The target was membrane-anchored ubiquitin-fold protein 6 from Arabidopsis thaliana.

Target sequence: MAGEEDWIELKFRLADGTDIGPSKYNQSMTVSSLKEKLISQWPKDKENTPKTVNDMKLINAGKILENNRTLAESRLPVCELPGMIITMHIVLRLPTLDKKSEKLQNDPPMKNRCVC

Starting antibody Fv, numbered sequentially along each chain: VH: EVQLVESGGGLVQPGGSLRLSCAASGFDLSNYDMNWVRQAPGKGLEWVGEIYESDDSITTHYAESVKGRFTISRDDSKNSLYLQMNSLKTEDTAVYYCARIDNFVASFFLEELNEDPWGQGTTVTVSS VL: DIVMTQTPLSLSVTPGQPASISCKSSQSLYYYVPVTALNWVLQKPGQSPQRLIYEASHRASGVPDRFSGSGSGTDFTLKISRVEAEDVGVYYCMQTFSLPTFGQGTKLEIK

Structure prediction before any mutation:
């Protein structure tokens, strides 16, 4: 079993004032993997469900956590006491279909988009 | 400090092309919805288009007045946003701003997300 | 397109007095509780635009508390409780419910 030192307990606060968790997560986990896990376990009673990691920002101490960093690398407050919970804020993109119908009918053809 | 700086404006004839650049600093622009907004001389603000990443792909949208003629792109390695303008018309004459107009639900406690910077603008003049 | 209509288009105010600007949208900007996709933007003379209010009523970072936004659905108001000389400029409402559109702008001047 993993040692207690590798795990941190996180609670996630939504804009509507409700919380997800608390739950324990391994510090070696990347922020993108944490977001994927949150999306896969998203509460079914919420109307705005994120679809990809880019629809979600995780914030701690006023800073946005970067997708490619681990939780350990994100400089979260080290919690050495059992039961200490770190609170993050979740900020979601408004739904993509989404901007609710008044979007232009057609995006440019894919060959006209340069993403290089 | 977050900052946006546009460049590439100038004088061009109708039917010509021009490419605007917007350099971002103090934030990773790939994490945000980025926009171009323009202002014709003596007129109000007009949205031109947006670019963001969703569902592992780049999404763009354009105002009807520029659709098919303008293309927004970005280069994440240079933290830069671009506007390619083709088939320019005299009514495209304006100051062009890049702006971070994020479409995320705000959190009460996030000052970083409360800052949506606009650049200083770059002037495009389309005339014979 | 969602049409944003501002009134008045020009406003002349004695320093220290209140000011009020109305913005009406051609359709509801109500996404779901608590989200309303309405912003207020100020362009001071010779400057680029800056955001004042987001989600109808929340002040952007660094915006003085004399600025307040209210409203829901289709009717929105920006209020300045005590106008100061630095408040001169053009105020725009902007919706982000769909493809962004701006109101015509309201020019605020000091009497």
């Amino acid at each position: 079993m993993a040692g207690e030192e590798d795990w941190i307990e996180l609670k996630f606060r939504l804009a509507d004032g409700t919380d997800i968790g608390p739950s324990k997560y391994n510090q070696s986990m990347t922020v993108s993997s944490l977001k994927e896990k949150l999306i896969s376990q998203w509460p079914k009673d919420k109307e705005n469900t994120p679809k990809t990691v880019n629809d979600m920002k995780l914030i701690n101490a006023g800073k946005i956590l970067e997708n490619n960093r681990t939780l350990a690398e994100s400089r979260l407050p080290v919690c050495e006491l059992p039961g200490m919970i770190i609170t993050m804020h979740i900020v979601l993109r408004l739904p993509t279909l989404d901007k609710k119908s008044e979007k232009l009918q057609n995006d440019p053809p894919m060959k006209n988009r340069c993403v290089c | 400090e977050v900052q946006l700086v546009e460049s590439g404006g100038g004088l061009v004839q109708p039917g010509g092309s021009l490419r605007l650049s917007c350099a971002a600093s103090g934030f990773d622009l790939s994490n945000y919805d980025m926009n171009w907004v323009r202002q014709a001389p003596g007129k109000g603000l007009e949205w031109v288009g947006e670019i963001y990443e969703s569902d592992d792909s780049i999404t763009t949208h354009y105002a009807e007045s520029v659709k098919g003629r303008f293309t927004i792109s970005r280069d994440d390695s240079k933290n830069s946003l671009y506007l390619q303008m083709n088939s320019l018309k005299t009514e495209d004459t304006a100051v062009y701003y890049c702006a971070r107009i994020d479409n995320f639900v705000a959190s009460f406690f996030l000052e970083e997300l409360n800052e949506d910077p606009w650049g200083q603008g770059t002037t495009v003049t389309v005339s014979s | 397109d969602i049409v944003m209509t501002q009134t008045p288009l020009s406003l002349s105010v004695t320093p220290g007095q209140p000011a009020s600007i109305s913005c009406k949208s051609s359709q509801s900007l109500y996404y779901y509780v608590p989200v309303t996709a309405l912003n207020w933007v100020l362009q001071k003379p010779g400057q680029s635009p800056q955001r004042l209010i987001y989600e109808a009523s929340h002040r952007a970072s660094g915006v003085p508390d004399r600025f307040s936004g209210s409203g829901s659905g289709t009717d929105f108001t920006l209020k300045i409780s005590r106008v100061e000389a630095e408040d001169v400029g053009v105020y725009y409402c902007m919706q982000t419910f769909s493809l962004p559109t701006f109101g015509q702008g309201t020019k605020l001047e000091i009497k």

All structures and binding effects were predicted by computation, and none was measured experimentally.

## Variant 1

Heavy-chain E53L, F104D and L110Y, combined with light-chain L99W, were inferior to the starting design by the score. Originally, heavy-chain F104 in CDR-H3 lay against target D55, K57, V91, L92 and R93. Heavy-chain L110 touched target I59, and heavy-chain E53 formed a backbone hydrogen bond with target R93. The variant could not be placed reliably on the target. Replacing a well-packed ring with a small acid was a plausible cause, although the substitutions were not separated.

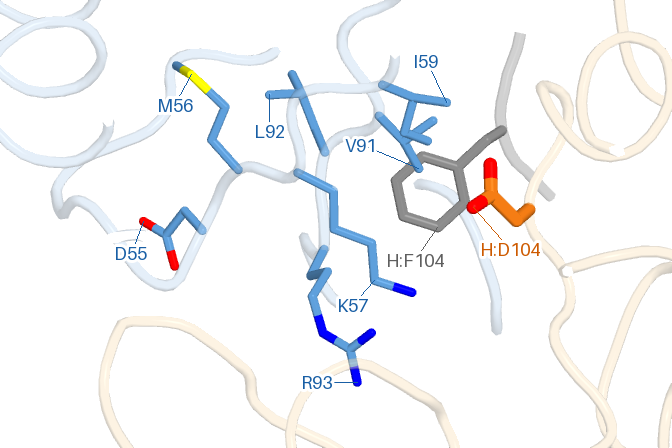
Heavy-chain F104D is shown with the old side chain in gray, the new one in orange and target residues, including K57, V91 and R93, in blue. Only one of the repeated predictions is pictured each time, with dashes for its possible hydrogen bonds; the description keeps to bonds found in a majority of the models.

## Variant 2

With heavy-chain F104K, F108L, F109L and L110M, the design was expected to be a weaker binder, so the start remained the running best. These substitutions removed aromatic rings from CDR-H3, including the broadly engaged F104 and also F109, which had rested on target H89. No dependable binding geometry emerged. Lysine at heavy-chain 104 may have been repelled by target K57 and R93.

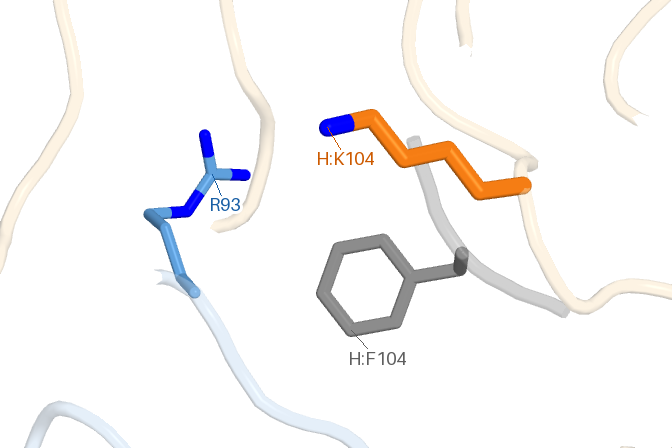
Heavy-chain F104K is shown near target R93, with the old binder overlaid on the new pose.

## Variant 3

Heavy-chain E53D, D55E and D116E with light-chain F97L were slightly superior by the score and were carried forward. In heavy-chain CDR-H2, the shorter D53 formed a salt bridge with target R93 in place of a backbone hydrogen bond. The longer heavy-chain E55 left target T52 and hydrogen-bonded to target N54 and N67. The other substituted residues made no lasting contact.

As the binder shifted, heavy-chain D56 reached target N54, but heavy-chain D102 lost its salt bridge to target K57. This trade may explain why the gain was small.

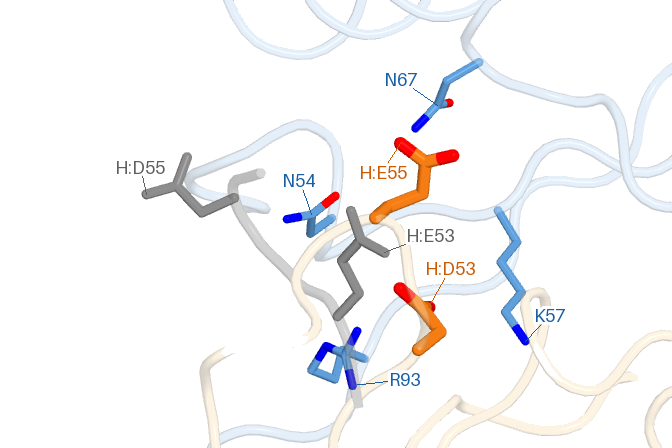
Heavy-chain D55E and E53D are shown with target N54, K57, N67 and R93, with the old binder overlaid on the new pose.

## Variant 4

Combining heavy-chain Y52D, L110W and L113V with light-chain S98W gave a design far inferior to the running best by the score. Heavy-chain Y52 had packed against target R93, and heavy-chain L110 against target I59, while the other positions had only grazed the target. Lost aromatic packing or crowding by tryptophan could have contributed, but the modelled complex was too uncertain to tell.

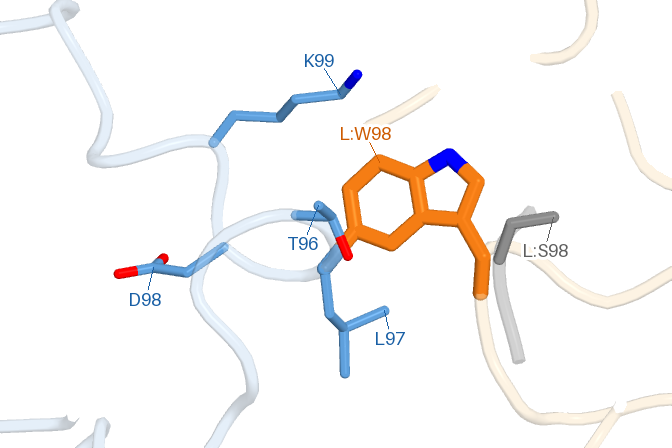
Light-chain S98W is shown beside target T96, L97, D98 and K99, with the old binder overlaid on the new pose.

## Variant 5

Heavy-chain D33Q with light-chain Y31E and V33T was expected to yield a much weaker binder and was not retained. Heavy-chain D33 had formed a salt bridge with target R93, which neutral glutamine cannot reproduce. Light-chain Y31 had hydrogen-bonded to target N48 and covered target L94 and P95, a nonpolar patch probably ill suited to glutamate. The new contacts could not be assigned confidently, and no single substitution could be blamed.

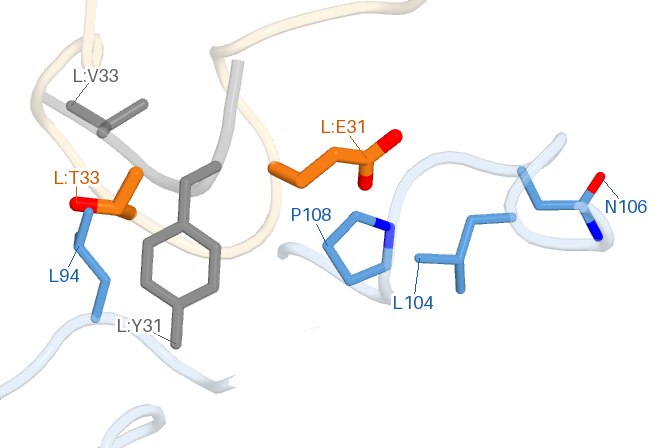
Light-chain Y31E and V33T are shown with target L94, L104, N106 and P108, with the old binder overlaid on the new pose.

## Variant 6

Heavy-chain N31L, in CDR-H1, was superior by the score and became the running best. Leucine preserved the backbone hydrogen bond to target K57 and added packing against target I64. The binder also moved, bringing heavy-chain E112 against target G62. The benefit probably came from fuller coverage of the hydrophobic target I64.

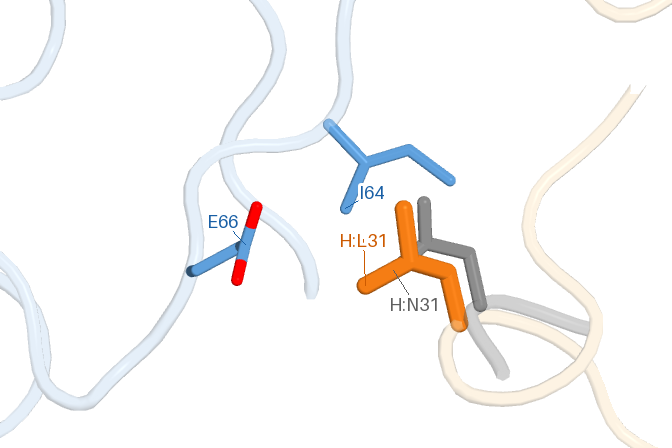
Heavy-chain N31L is shown beside target I64 and E66.

## Variant 7

Heavy-chain F104D alone was expected to make a weaker binder and was discarded. Phenylalanine had contacted target M56, K57, V91, L92 and R93, whereas aspartate held no stable contact. The binder shifted, and heavy-chain N103 and V105 lost their backbone pairing with target L94 and L92. New salt bridges from heavy-chain D33 and D53 to target K57 did not compensate. The ring therefore appeared to anchor CDR-H3, consistent with variants 1 and 2.

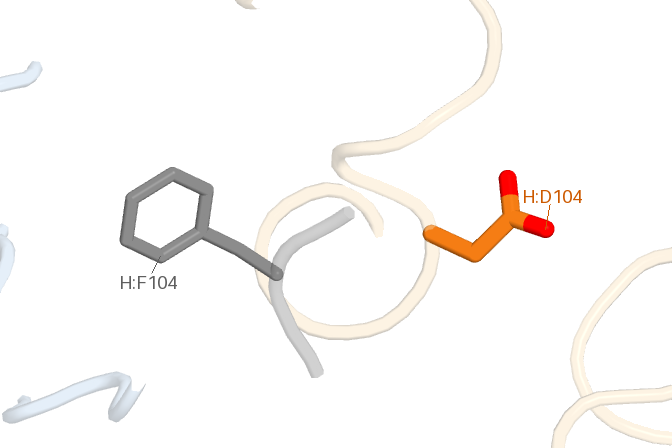
Heavy-chain F104D is shown with the old binder overlaid on the new pose and no target residue near enough to draw.

## Variant 8

Light-chain Y31I was about level with the running best by the score, and tyrosine was kept. Isoleucine gave up the contacts with target N48 but still covered target L94 and P95. In the shifted complex, heavy-chain E50 gained a salt bridge to target K99. Either nonpolar packing was the main contribution of this CDR-L1 position, or gains elsewhere offset the missing hydrogen bond.

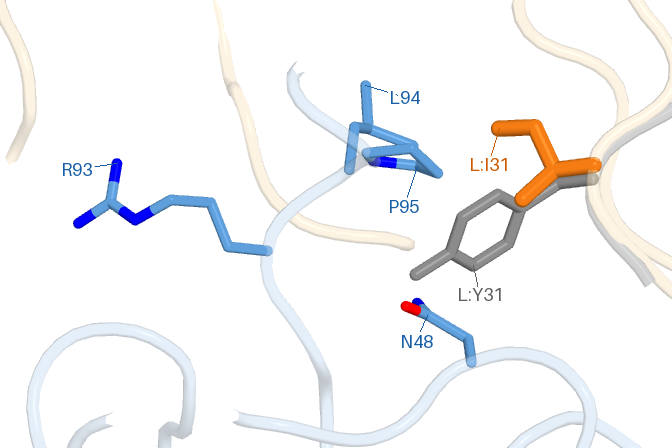
Light-chain Y31I is shown with target N48, R93, L94 and P95.

## Variant 9

The design carrying heavy-chain A106Y was expected to be a stronger binder and became the running best. Alanine had made no consistent contact, whereas tyrosine hydrogen-bonded to target K57 and packed against target K57, I59 and V91. Heavy-chain D102 also regained its salt bridge to target K57, although the backbone bond between heavy-chain V105 and target L92 was lost. Tyrosine seemed to suit this strand surface by offering a ring to the aliphatic residues and a polar partner to the lysine.

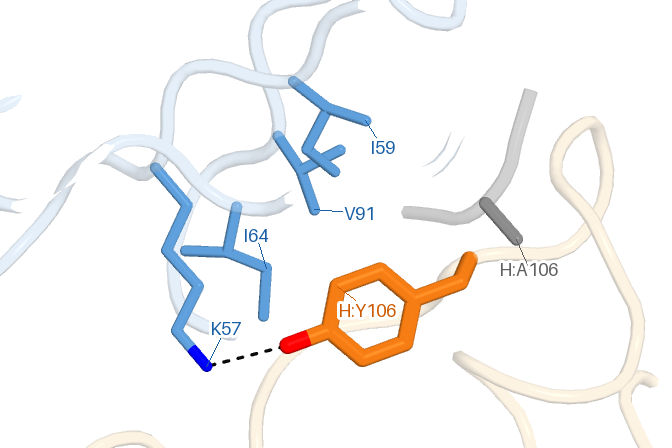
Heavy-chain A106Y is shown with target K57, I59, I64 and V91.

## Variant 10

Heavy-chain F109L proved slightly superior by the score and was retained. Both side chains rested against target H89, so this CDR-H3 contact did not require an aromatic ring. The contacts did not explain the small gain.

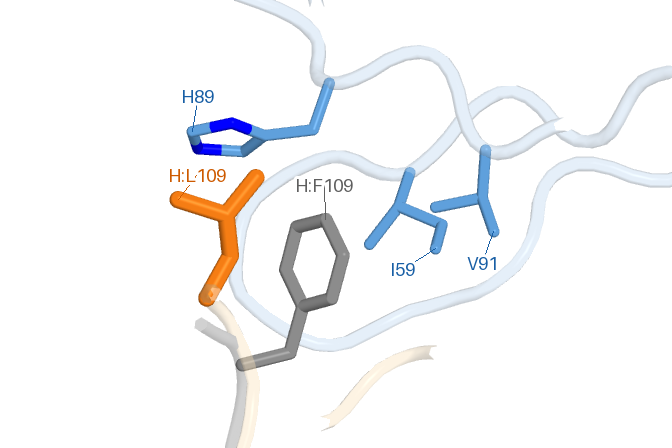
Heavy-chain F109L is shown near target I59, H89 and V91.

## Variant 11

Light-chain Y32S, V33L and T96L were together expected to give a slightly stronger binder and were carried forward. Light-chain Y32 had touched target A15, whereas serine lay against target E47. Both new leucines only brushed the target. Heavy-chain V105 recovered its backbone bond to target L92, and heavy-chain L110 replaced L109 against target H89. The improvement may thus have been indirect and could not be credited to one substitution.

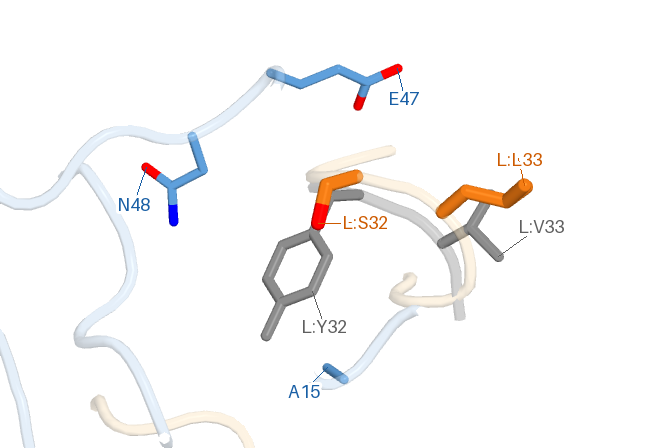
Light-chain Y32S and V33L are shown with target A15, E47 and N48.

## Variant 12

Heavy-chain L31D, Y52W and V105F with light-chain Y30N left the score essentially unchanged and were not adopted. Heavy-chain D31 kept the contacts with target K57 and I64, suggesting that leucine was not uniquely suitable there. Heavy-chain W52 still lay against target R93. Heavy-chain F105 kept the backbone bond to target L92 but packed against target A15 instead of L94. Light-chain N30 lost the hydrogen bond to target E47, and CDR-H2 exchanged polar partners as the binder moved. Opposing effects may have cancelled.

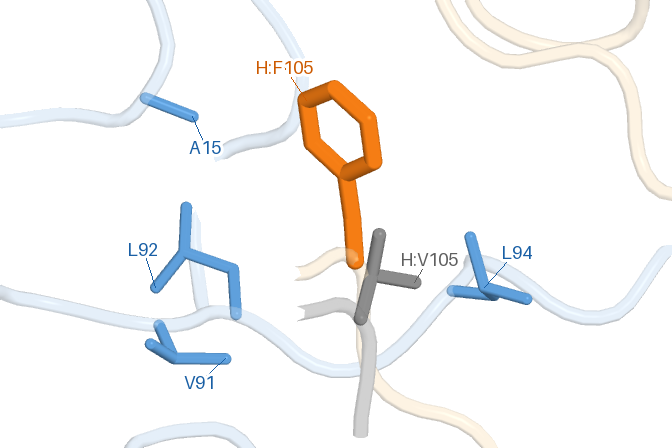
Heavy-chain V105F is shown with target A15, V91, L92 and L94.

## Variant 13

With heavy-chain V105I, the design was expected to bind about as well as the running best, and valine stayed. Isoleucine maintained the packing against target L94, but the binder shifted and the backbone bond to target L92 disappeared. The position appeared to tolerate a larger hydrophobic side chain without benefiting from it.

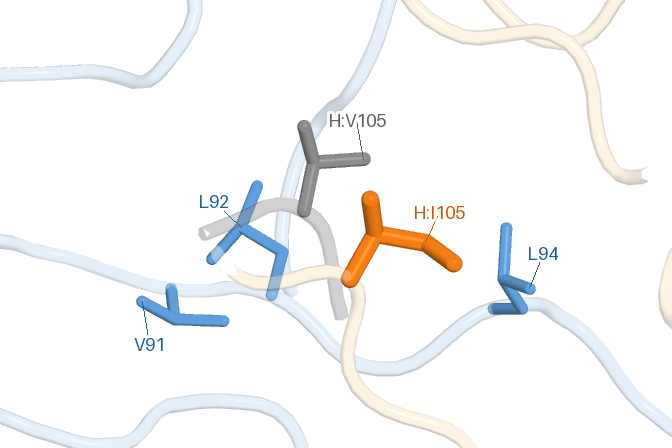
Heavy-chain V105I is shown beside target V91, L92 and L94.

## Variant 14

Heavy-chain D56Q was inferior by the score and was not kept. Aspartate had touched only target N54, while glutamine also reached target V53, N67 and P108. However, neighboring heavy-chain E55 lost its bond to target N54 and exchanged its hydrogen bond to target N67 for one to that residue's backbone. Heavy-chain F104 also lost contact with target D55. The disturbance to these interactions, or the loss of negative charge, may have outweighed the wider packing.

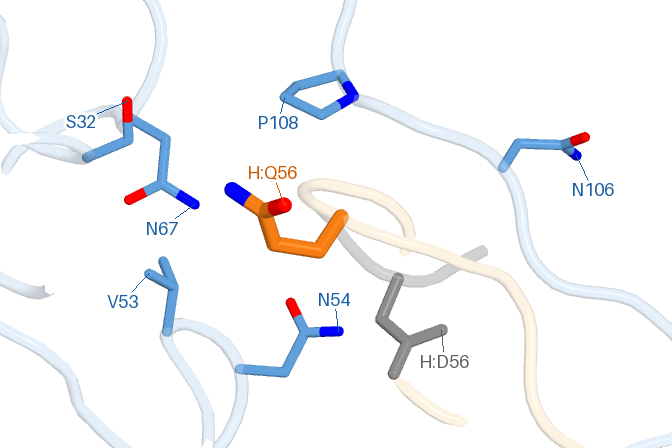
Heavy-chain D56Q is shown with nearby target residues, including V53, N54, N67 and P108.

## Final design and target preferences

Variant 11 was the overall best and was far superior to the start by the score, although its interface was predicted with only moderate confidence. It carried heavy-chain N31L, E53D, D55E, A106Y, F109L and D116E, and light-chain Y32S, V33L, T96L and F97L.

Final sequence: VH: EVQLVESGGGLVQPGGSLRLSCAASGFDLSLYDMNWVRQAPGKGLEWVGEIYDSEDSITTHYAESVKGRFTISRDDSKNSLYLQMNSLKTEDTAVYYCARIDNFVYSFLLEELNEEPWGQGTTVTVSS VL: DIVMTQTPLSLSVTPGQPASISCKSSQSLYYSLPVTALNWVLQKPGQSPQRLIYEASHRASGVPDRFSGSGSGTDFTLKISRVEAEDVGVYYCMQLLSLPTFGQGTKLEIK

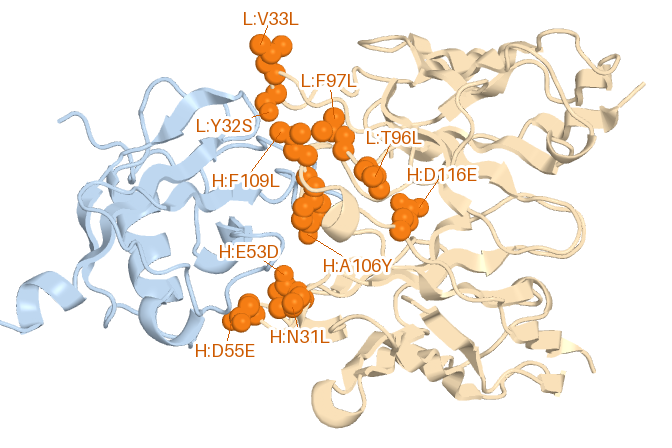
The whole final complex is shown with the target in pale blue, the binder in pale orange and side chains that differ from the start as orange spheres.

The predictions favored a CDR-H3 that covered the target's strands with aromatic and aliphatic side chains. The clearest evidence supported heavy-chain F104 against target K57 and V91–R93, and heavy-chain Y106 across target K57, I59 and V91. Leucine was also favored at heavy-chain 31, against target I64, and slightly at heavy-chain 109. Around target L94, both aromatic and aliphatic residues were tolerated at heavy-chain 105 and light-chain 31.

Around this core, the favored designs matched basic target residues with acids: heavy-chain D33 and D53 with target R93, heavy-chain D102 with target K57, and heavy-chain E50 with target K99. None of these pairs was tested in isolation. The predictions argued against a charged residue at heavy-chain 104 and glutamine at heavy-chain 56. Less certainly, because the substitutions came in groups, they disfavored neutralizing heavy-chain D33, placing acids at heavy-chain 52 or light-chain 31, and putting bulky aromatics at heavy-chain 110.